Target, a DUF768 domain-containing protein from an unclassified Mesorhizobium (possibly just one domain): MSTVDMLTPFDRASALWAEHEANPCAADVEPGDLLDITTELQIEIMREAARAPAKNAADLAAKKKIADHVDRVLAGFEDDSGDPLTAGLRRSISADLMRLGRVVLFEQEPVAA

Starting design, a 63-residue minibinder: MSAEERARYQRFLYDLYYRRGISLKEAVEILKREMPRNGMSLVDFRHVVLDFLQEIMARRRNR

Predicted starting complex, target first:
């Protein structure tokens, strides 16, 4: 499953929380439960993305979008090691960039236009 | 997963939450534990949960 495909549920969770923020009348759901469910879902997606090698630039853009969102929305939250929640995903992005650049170098050199 | 399968699991959450009075968070955790036994992928689980949340929030707007 590609990281681009993981964006769909990730962005849906963001949209639901944004809708709640725009209209915070809590009738059928406790706001804390909604936040917990959407947040846990997004963190799980982030961790899956960190374990999935990016195949192309679109996958990398998806990882960066996830990382930027988590850093913004969950600023100050840390994993068990005291690192930012996005630390693993950001390391994954760096590894993907090096691997994708290495593949280009080893398979063929780009021809300058 | 088919739309019929998604609807079945959404009704499962509805029954837990509205009829049995189980908290929303707890109902989602129950579905998550049943996910592997029913052949539900993690992607499908996430969409089922999101569909249900969307429906609950839509009910609030329409009251």
């Amino acid at each position: 499953m590609s990281t681009v495909d993981m964006l769909t549920p990730f962005d849906r969770a963001s949209a639901l929380w944004a809708e709640h923020e725009a209209n915070p009348c809590a009738a059928d759901v406790e706001p804390g439960d909604l936040l917990d469910i959407t947040t846990e879902l997004q963190i799980e997606i982030m961790r899956e993305a960190a374990r999935a090698p990016a195949k192309n630039a679109a996958d990398l853009a998806a990882k960066k979008k996830i990382a930027d969102h988590v850093d913004r929305v969950l600023a100050g939250f840390e994993d068990d090691s005291g690192d930012p929640l996005t630390a693993g995903l950001r390391r994954s992005i760096s590894a993907d960039l090096m691997r994708l650049g290495r593949v280009v170098l080893f398979e063929q050199e780009p021809v300058a236009a | 997963m088919s739309a019929e399968e998604r609807a079945r699991y959404q009704r499962f959450l509805y029954d837990l939450y509205y009829r049995r009075g189980i908290s929303l968070k707890e109902a989602v955790e129950i579905l998550k534990r049943e996910m592997p036994r029913n052949g539900m992928s993690l992607v499908d689980f996430r969409h089922v949960v999101l569909d249900f949340l969307q429906e609950i929030m839509a009910r609030r707007r329409n009251r």

The site on the target combines nonpolar helical residues (P9, A13, L16, L34, I37, L41, I45) with R12, a run of acids (D33, D36, E40, E44, E48) and a loop spanning C25 to V29. The binder meets it mainly with helices 2 and 3.

All structures and binding outcomes here are computed by a model, not measured. Each variant adds substitutions to the working design, the best binder so far, and is discarded unless predicted to improve on it.

Binder K32 forms a salt bridge with target E44, H47 touches target T8, P9 and R12, and I56 rests on target V29. Do K32R, H47N and I56L help or harm binding?

Result: Neither, really, by the prediction. R32 has no stable partner and N47 only grazes R12, but L56 keeps V29 and adds a backbone hydrogen bond to target D28. Gains and losses may cancel.

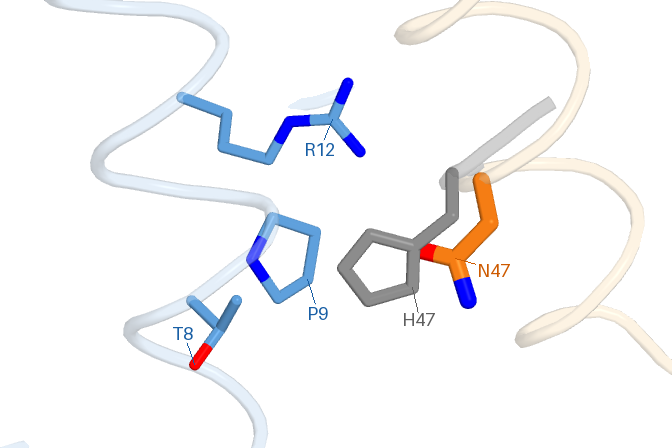
H47N near target T8, P9 and R12, with the old side chain gray, the new one orange and target residues blue. In every panel, a dashed line is a polar contact in that particular model; the text counts only contacts that most of the models share.

Binder L24 lies on target V29 and I37, L53 on target L16, L34 and I37, and R60 hydrogen-bonds to target H20 and C25. Is binding impaired by L24R, L53M and R60W?

Result: Yes, it is predicted to weaken. R24 trades nonpolar partners for target D33 and the E30 backbone, M53 loses L16, and W60 hardly reaches the loop. Poorer hydrophobic packing is a likely cause.

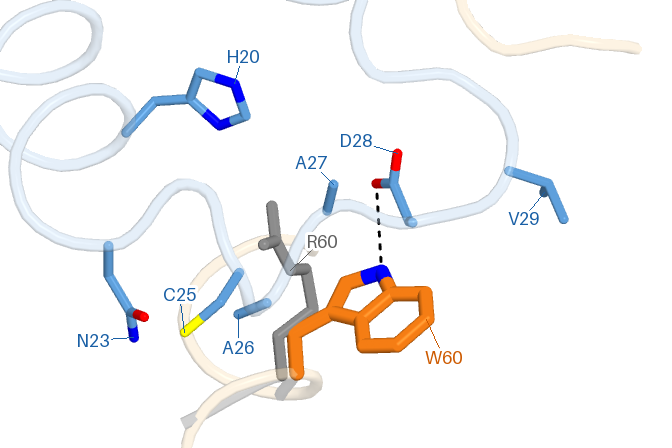
R60W beside target H20, N23 and C25 to V29.

Binder L50 nestles among target P9, R12, A13, L16 and L41, with L53 on the neighboring nonpolar patch and R60 at the loop. What would L50R, L53K and R60L do?

Result: Binding would probably weaken greatly. The model cannot place this variant reliably, so its contacts are unknown. Burying positive charges in a hydrophobic surface near target R12 is plausibly costly.

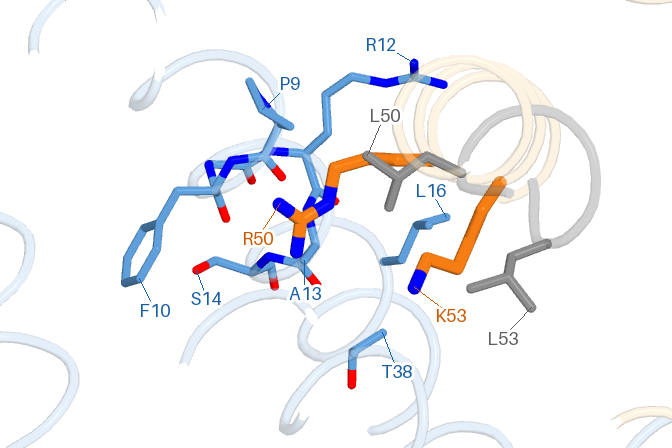
L53K and L50R, overlaid on the working design's pose, near target P9 to S14, L16 and T38.

Binder L42 grazes target E48, M57 covers target L16, E19, H20 and L34, and R61 pairs with E19. Do L42R, M57N and R61L help or harm?

Result: Neither; predicted binding holds about level. N57 keeps L16 and L34, and L61 rests on target E19 and N23. A new salt bridge from R42 to E48 may offset the one lost at E19.

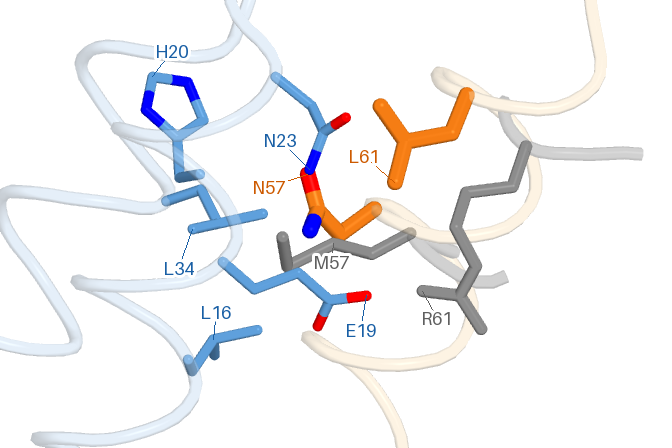
M57N and R61L near target L16, E19, H20, N23 and L34.

Binder D51 pairs with target R12, while I56 and R60 hold the target's loop. Do D51R, I56Y and R60Y impair binding?

Result: Yes, the model expects weaker binding. R51 barely meets R12, Y56 leaves target V29, and Y60 packs on target C25 without arginine's hydrogen bonds. Facing R12 with a like charge probably contributes.

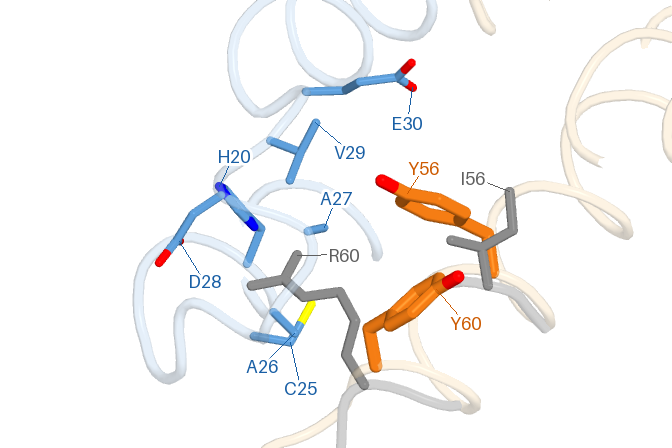
R60Y and I56Y beside target H20 and C25 to E30.

Binder L24 packs on target V29 and I37, E29 sits near the like-charged target E40, and K32 pairs with target E44. What would follow from L24Y, E29V and K32M?

Result: Binding would likely fall sharply. Y24 makes more contacts, reaching target D33, L34 and the E30 backbone, while the binder's V29 and M32 make no lasting ones. Tyrosine may be too bulky here, though the contacts alone do not explain so large a drop.

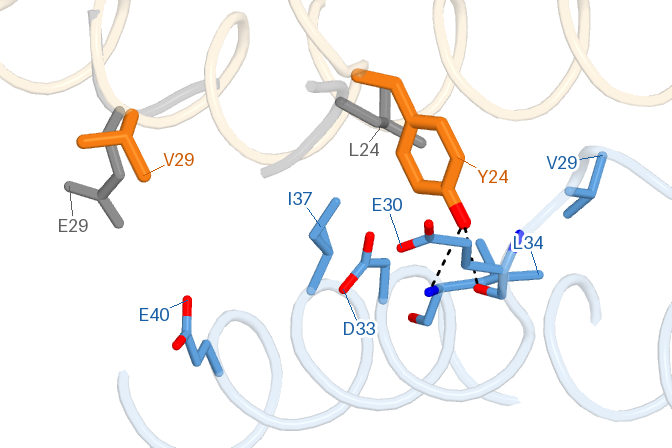
L24Y and E29V near target V29, E30, D33, L34, I37 and E40.

Binder L42 skims target E48, R46 pairs with E48 and lies on target L41 and I45, and R60 grips target H20 and the loop. Do L42S, R46K and R60S help or harm?

Result: They help, in the prediction, and this becomes the working design. S42 hydrogen-bonds to E48, and K46 bridges E44 and E48 while adding target P9. S60 only brushes the loop. A better fit to the acids may outweigh that loss, but no substitution is tested alone.

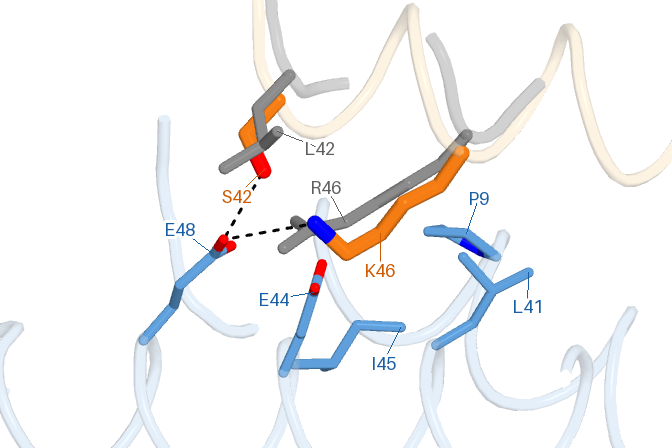
R46K and L42S near target P9, L41, E44, I45 and E48.

Binder V43 touches target M1, L53 covers target L16, L34 and I37, and S60 brushes the loop. Is binding impaired by V43A, L53I and S60R?

Result: Yes, predicted binding drops. A43 loses M1 and I53 loses I37, although R60 gains a salt bridge to target D28. The shorter alanine and differently branched isoleucine may fill the surface less well.

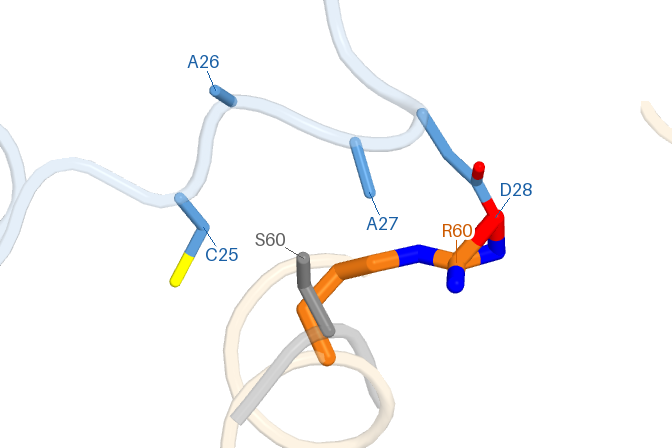
S60R beside target C25, A26, A27 and D28.

Binder R8 has no lasting target contact, K32 pairs with target E44, and I56 touches target D28 and V29. Suppose R8Y, K32R and I56L are introduced: what happens?

Result: Binding would likely improve, and all three are carried forward. R32 bridges target E40 and E44, binder K25 gains a salt bridge to target D33, L56 keeps V29, and Y8 stays uninvolved. Better charge pairing may be responsible, although K32R and I56L brought no gain earlier alongside H47N.

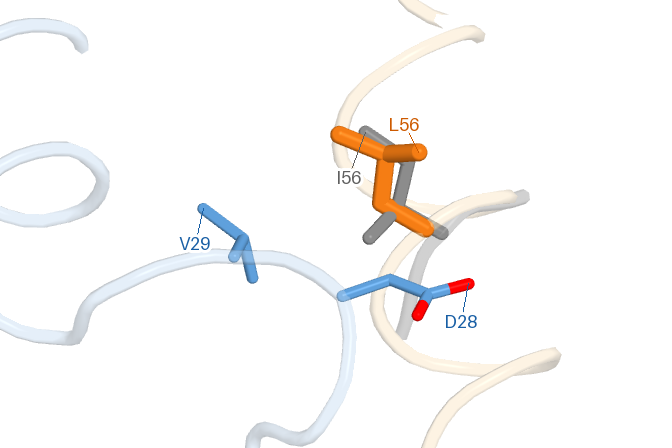
I56L beside target D28 and V29.

Binder R33 makes no stable contact, H47 packs on target T8 and P9 and hydrogen-bonds to R12, and V49 lies on target L41. Do R33E, H47N and V49A help or harm?

Result: They are predicted to harm. N47 keeps only R12, A49 scarcely reaches L41, and E33 finds no partner. Thinner packing, or extra negative charge against an acidic target, could be the reason.

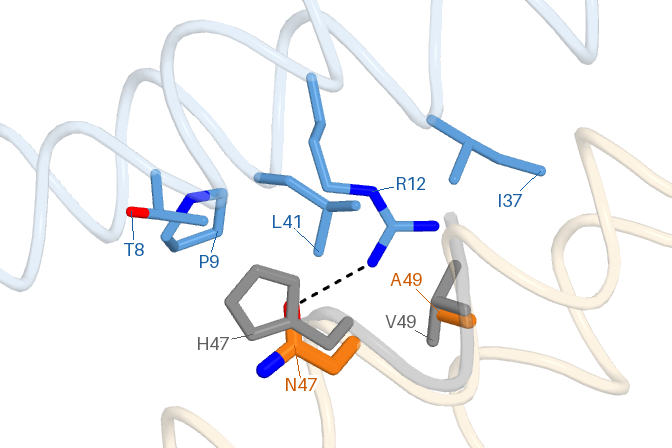
H47N and V49A near target T8, P9, R12, I37 and L41.

Binder A3 has no steady partner, L24 covers target V29 and I37, and H47 meets target T8, P9 and R12. Do A3P, L24A and H47N impair binding?

Result: Yes, modelled binding is weaker. P3 touches nothing consistently and N47 still bonds to R12. A24 barely reaches leucine's partners, and binder K25 loses its bridge to target D33, suggesting that alanine is too small.

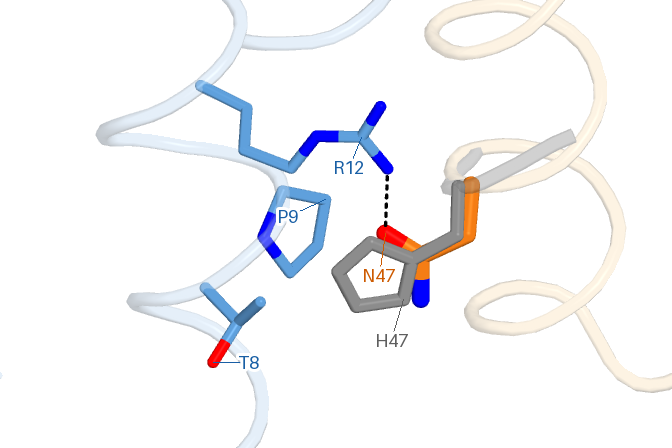
H47N near target T8, P9 and R12.

Binder E29 lies close to target E40, with L24 and H47 placed as before. What would L24A, E29A and H47N do?

Result: Binding would probably weaken. A29 removes the like-charge pairing but adds no contact, and A24 and N47 behave much as before. Any relief from repulsion seems too small to repay the lost packing.

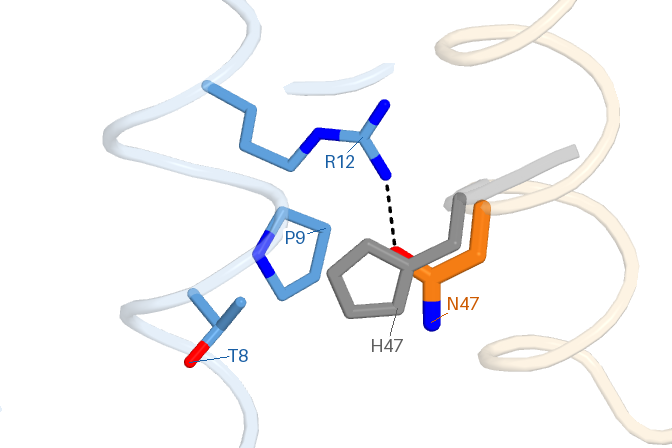
H47N with target T8, P9 and R12.

Binder Q54 hydrogen-bonds to target R12 and rests on target L16, and L24 and H47 have their usual partners. Do L24A, H47N and Q54E help or harm?

Result: They harm predicted binding severely, even though E54 keeps L16 and forms a salt bridge with R12. The other two substitutions cost less in the preceding variants, which points to Q54E. The contacts do not show why; a charge beside L16 may be costly to bury.

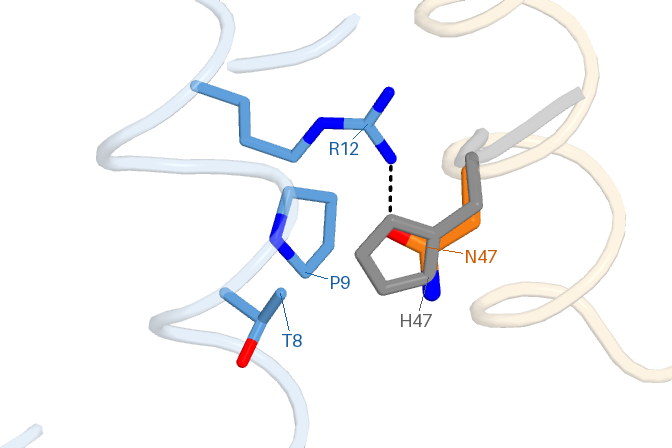
H47N beside target T8, P9 and R12.

Binder L50 sits among target P9, R12, A13 and L41, L56 rests on target V29, and R59 skims target D28. Is binding impaired by L50F, L56Q and R59S?

Result: Yes, it is expected to weaken. F50 keeps leucine's partners and adds target L16, Q56 stays on V29, and S59 loses D28. The contacts explain little, but the ring may crowd its pocket, or polar glutamine may suit V29 poorly.

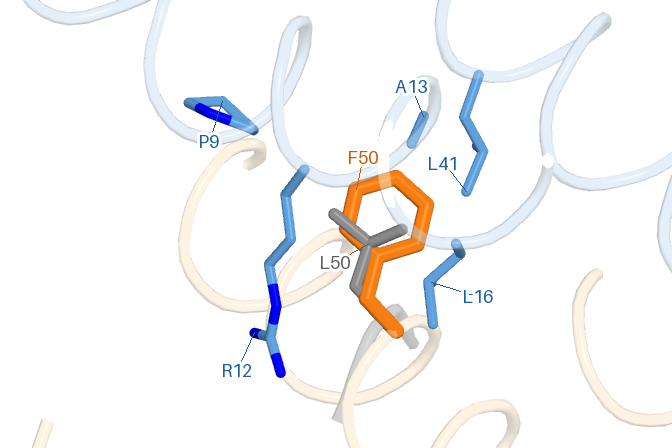
L50F among target P9, R12, A13, L16 and L41.

Binder K25 pairs with target D33 and D36 and packs on I37, while H47 and Q54 hydrogen-bond to target R12. What would happen with K25G, H47N and Q54H?

Result: Probably little change at all. G25 gives up the salt bridges, H54 keeps only target L16, and N47 bonds to R12. Those bridges may be worth little, perhaps because water competes for them.

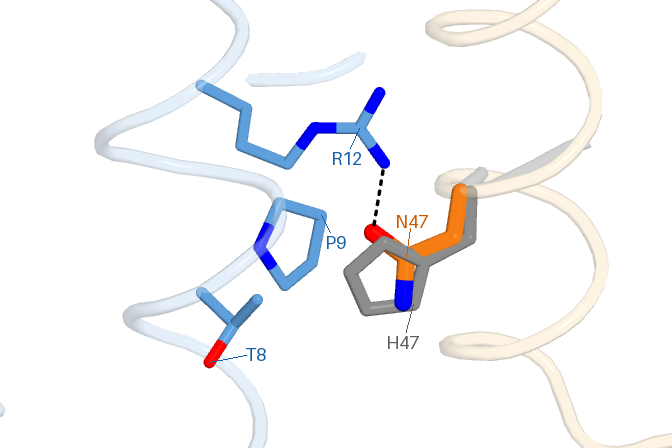
H47N next to target T8, P9 and R12.

Binder L24 covers target V29 and I37, V43 touches target M1, M6 and P9, and K46 bridges target E44 and E48. Do L24A, V43P and K46Y help or harm?

Result: They do great harm in the model. A24 again falls short, P43 keeps only M1, and Y46 packs on target P9, L41 and I45 without salt bridges. Binder S42 also releases E48, so lost pairing with the acids probably compounds the poorer packing.

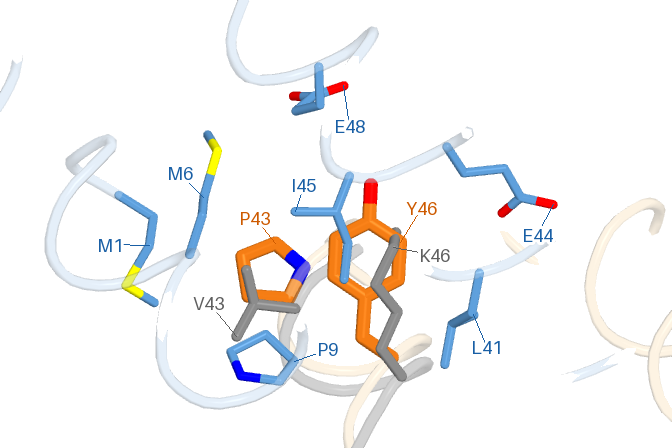
K46Y and V43P near target M1, M6, P9, L41, E44, I45 and E48.

Binder L24 lies on target V29 and I37, K25 pairs with target D33 and D36, and R59 grazes target D28. Do L24Y, K25R and R59Y impair binding?

Result: Yes, predicted binding is far weaker. Y24 adds D33 and the target L34 backbone, R25 pairs with target D36 and E40, and Y59 only grazes D28. Binder Y18 loses D28 and L53 loses target L16, hinting that the bulkier Y24 shifts the binder.

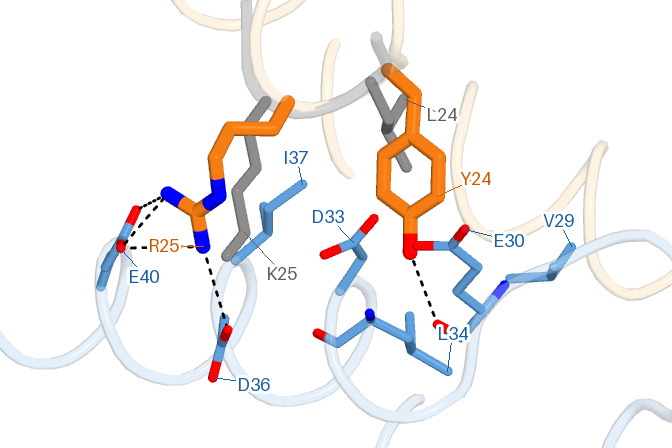
K25R and L24Y near target V29, E30, D33, L34, D36, I37 and E40.

Binder Y18 hydrogen-bonds to target D28, S42 does so to target E48, and F45 skims target L41 and E44. What would Y18H, S42V and F45Y do?

Result: Binding would likely weaken a great deal. H18 loses D28, V42 merely rests against E48, and Y45 packs on L41. Losing hydroxyl bonds to acids on opposite sides of the site is a plausible cause.

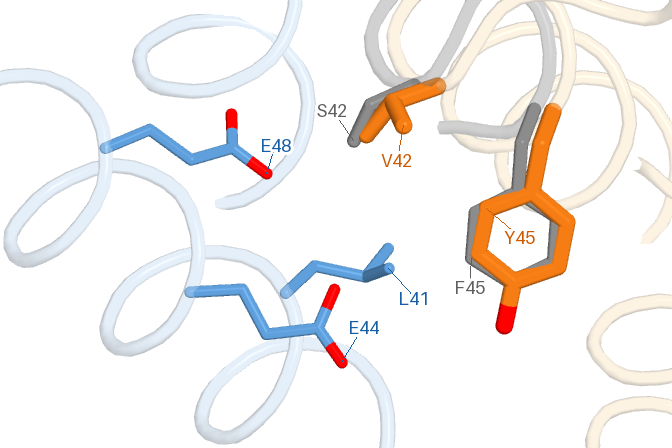
F45Y and S42V near target L41, E44 and E48.

Binder K46 pairs with target E44 and E48, D51 with target R12, and R61 with target E19. Do K46M, D51Q and R61Q help or harm?

Result: They harm, according to the prediction. M46 packs on target E44 and I45, Q51 loses R12, and Q61 keeps a hydrogen bond to E19. Binder H47 also lets go of R12. Neutral side chains apparently cannot replace all these charge pairs.

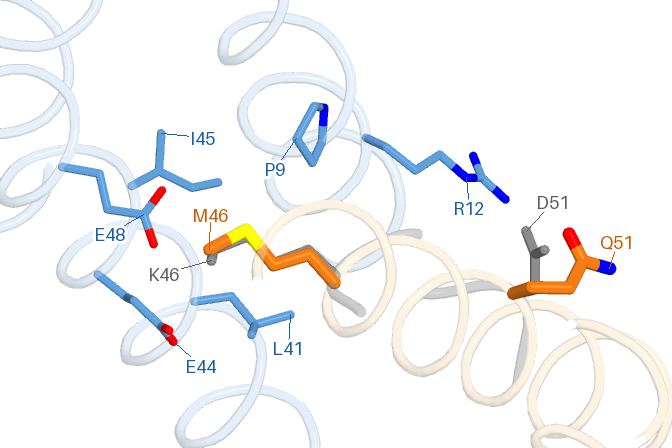
K46M and D51Q near target P9, R12, L41, E44, I45 and E48.

The best design overall carries R8Y, K32R, L42S, R46K, I56L and R60S. It is predicted to bind far better than the starting design, with a confidently modelled interface.

Final design: MSAEERAYYQRFLYDLYYRRGISLKEAVEILRREMPRNGMSSVDFKHVVLDFLQELMARSRNR

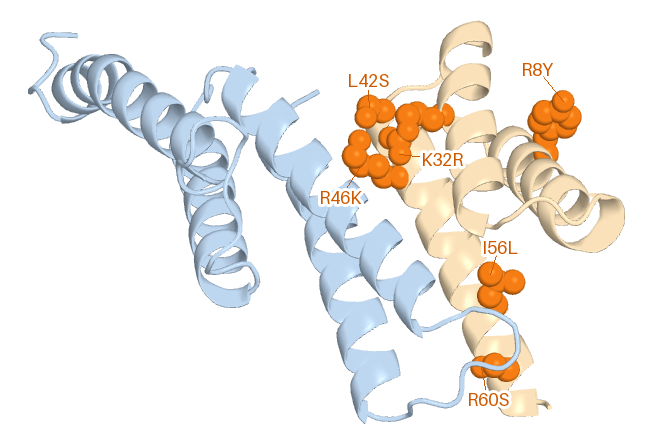
The final complex, with the target pale blue, the binder pale orange and side chains that differ from the start as orange spheres.

Because substitutions always come in groups, lessons about single positions are inferences. The predictions favor a closely fitted hydrophobic center: binder L24 on target V29 and I37, L50 among target P9, A13 and L41, and L53 on target L16, L34 and I37. Every variant that replaces one of these leucines scores worse, whether the newcomer is small, aromatic, charged or similar in size.

Around that center, they favor positive side chains at binder positions 32 and 46 for target E40, E44 and E48, hydrogen-bond donors at 18 and 42 for target D28 and E48, and an acid at 51 with a neutral residue at 54 for target R12. Leucine at 56 and a small serine at 60 suit the target's loop, while positions 25, 47, 57 and 61 can change at little predicted cost in some combinations. The changes to avoid are charge in the hydrophobic center, shrinking or enlarging position 24, neutralizing position 46 and placing glutamate at 54.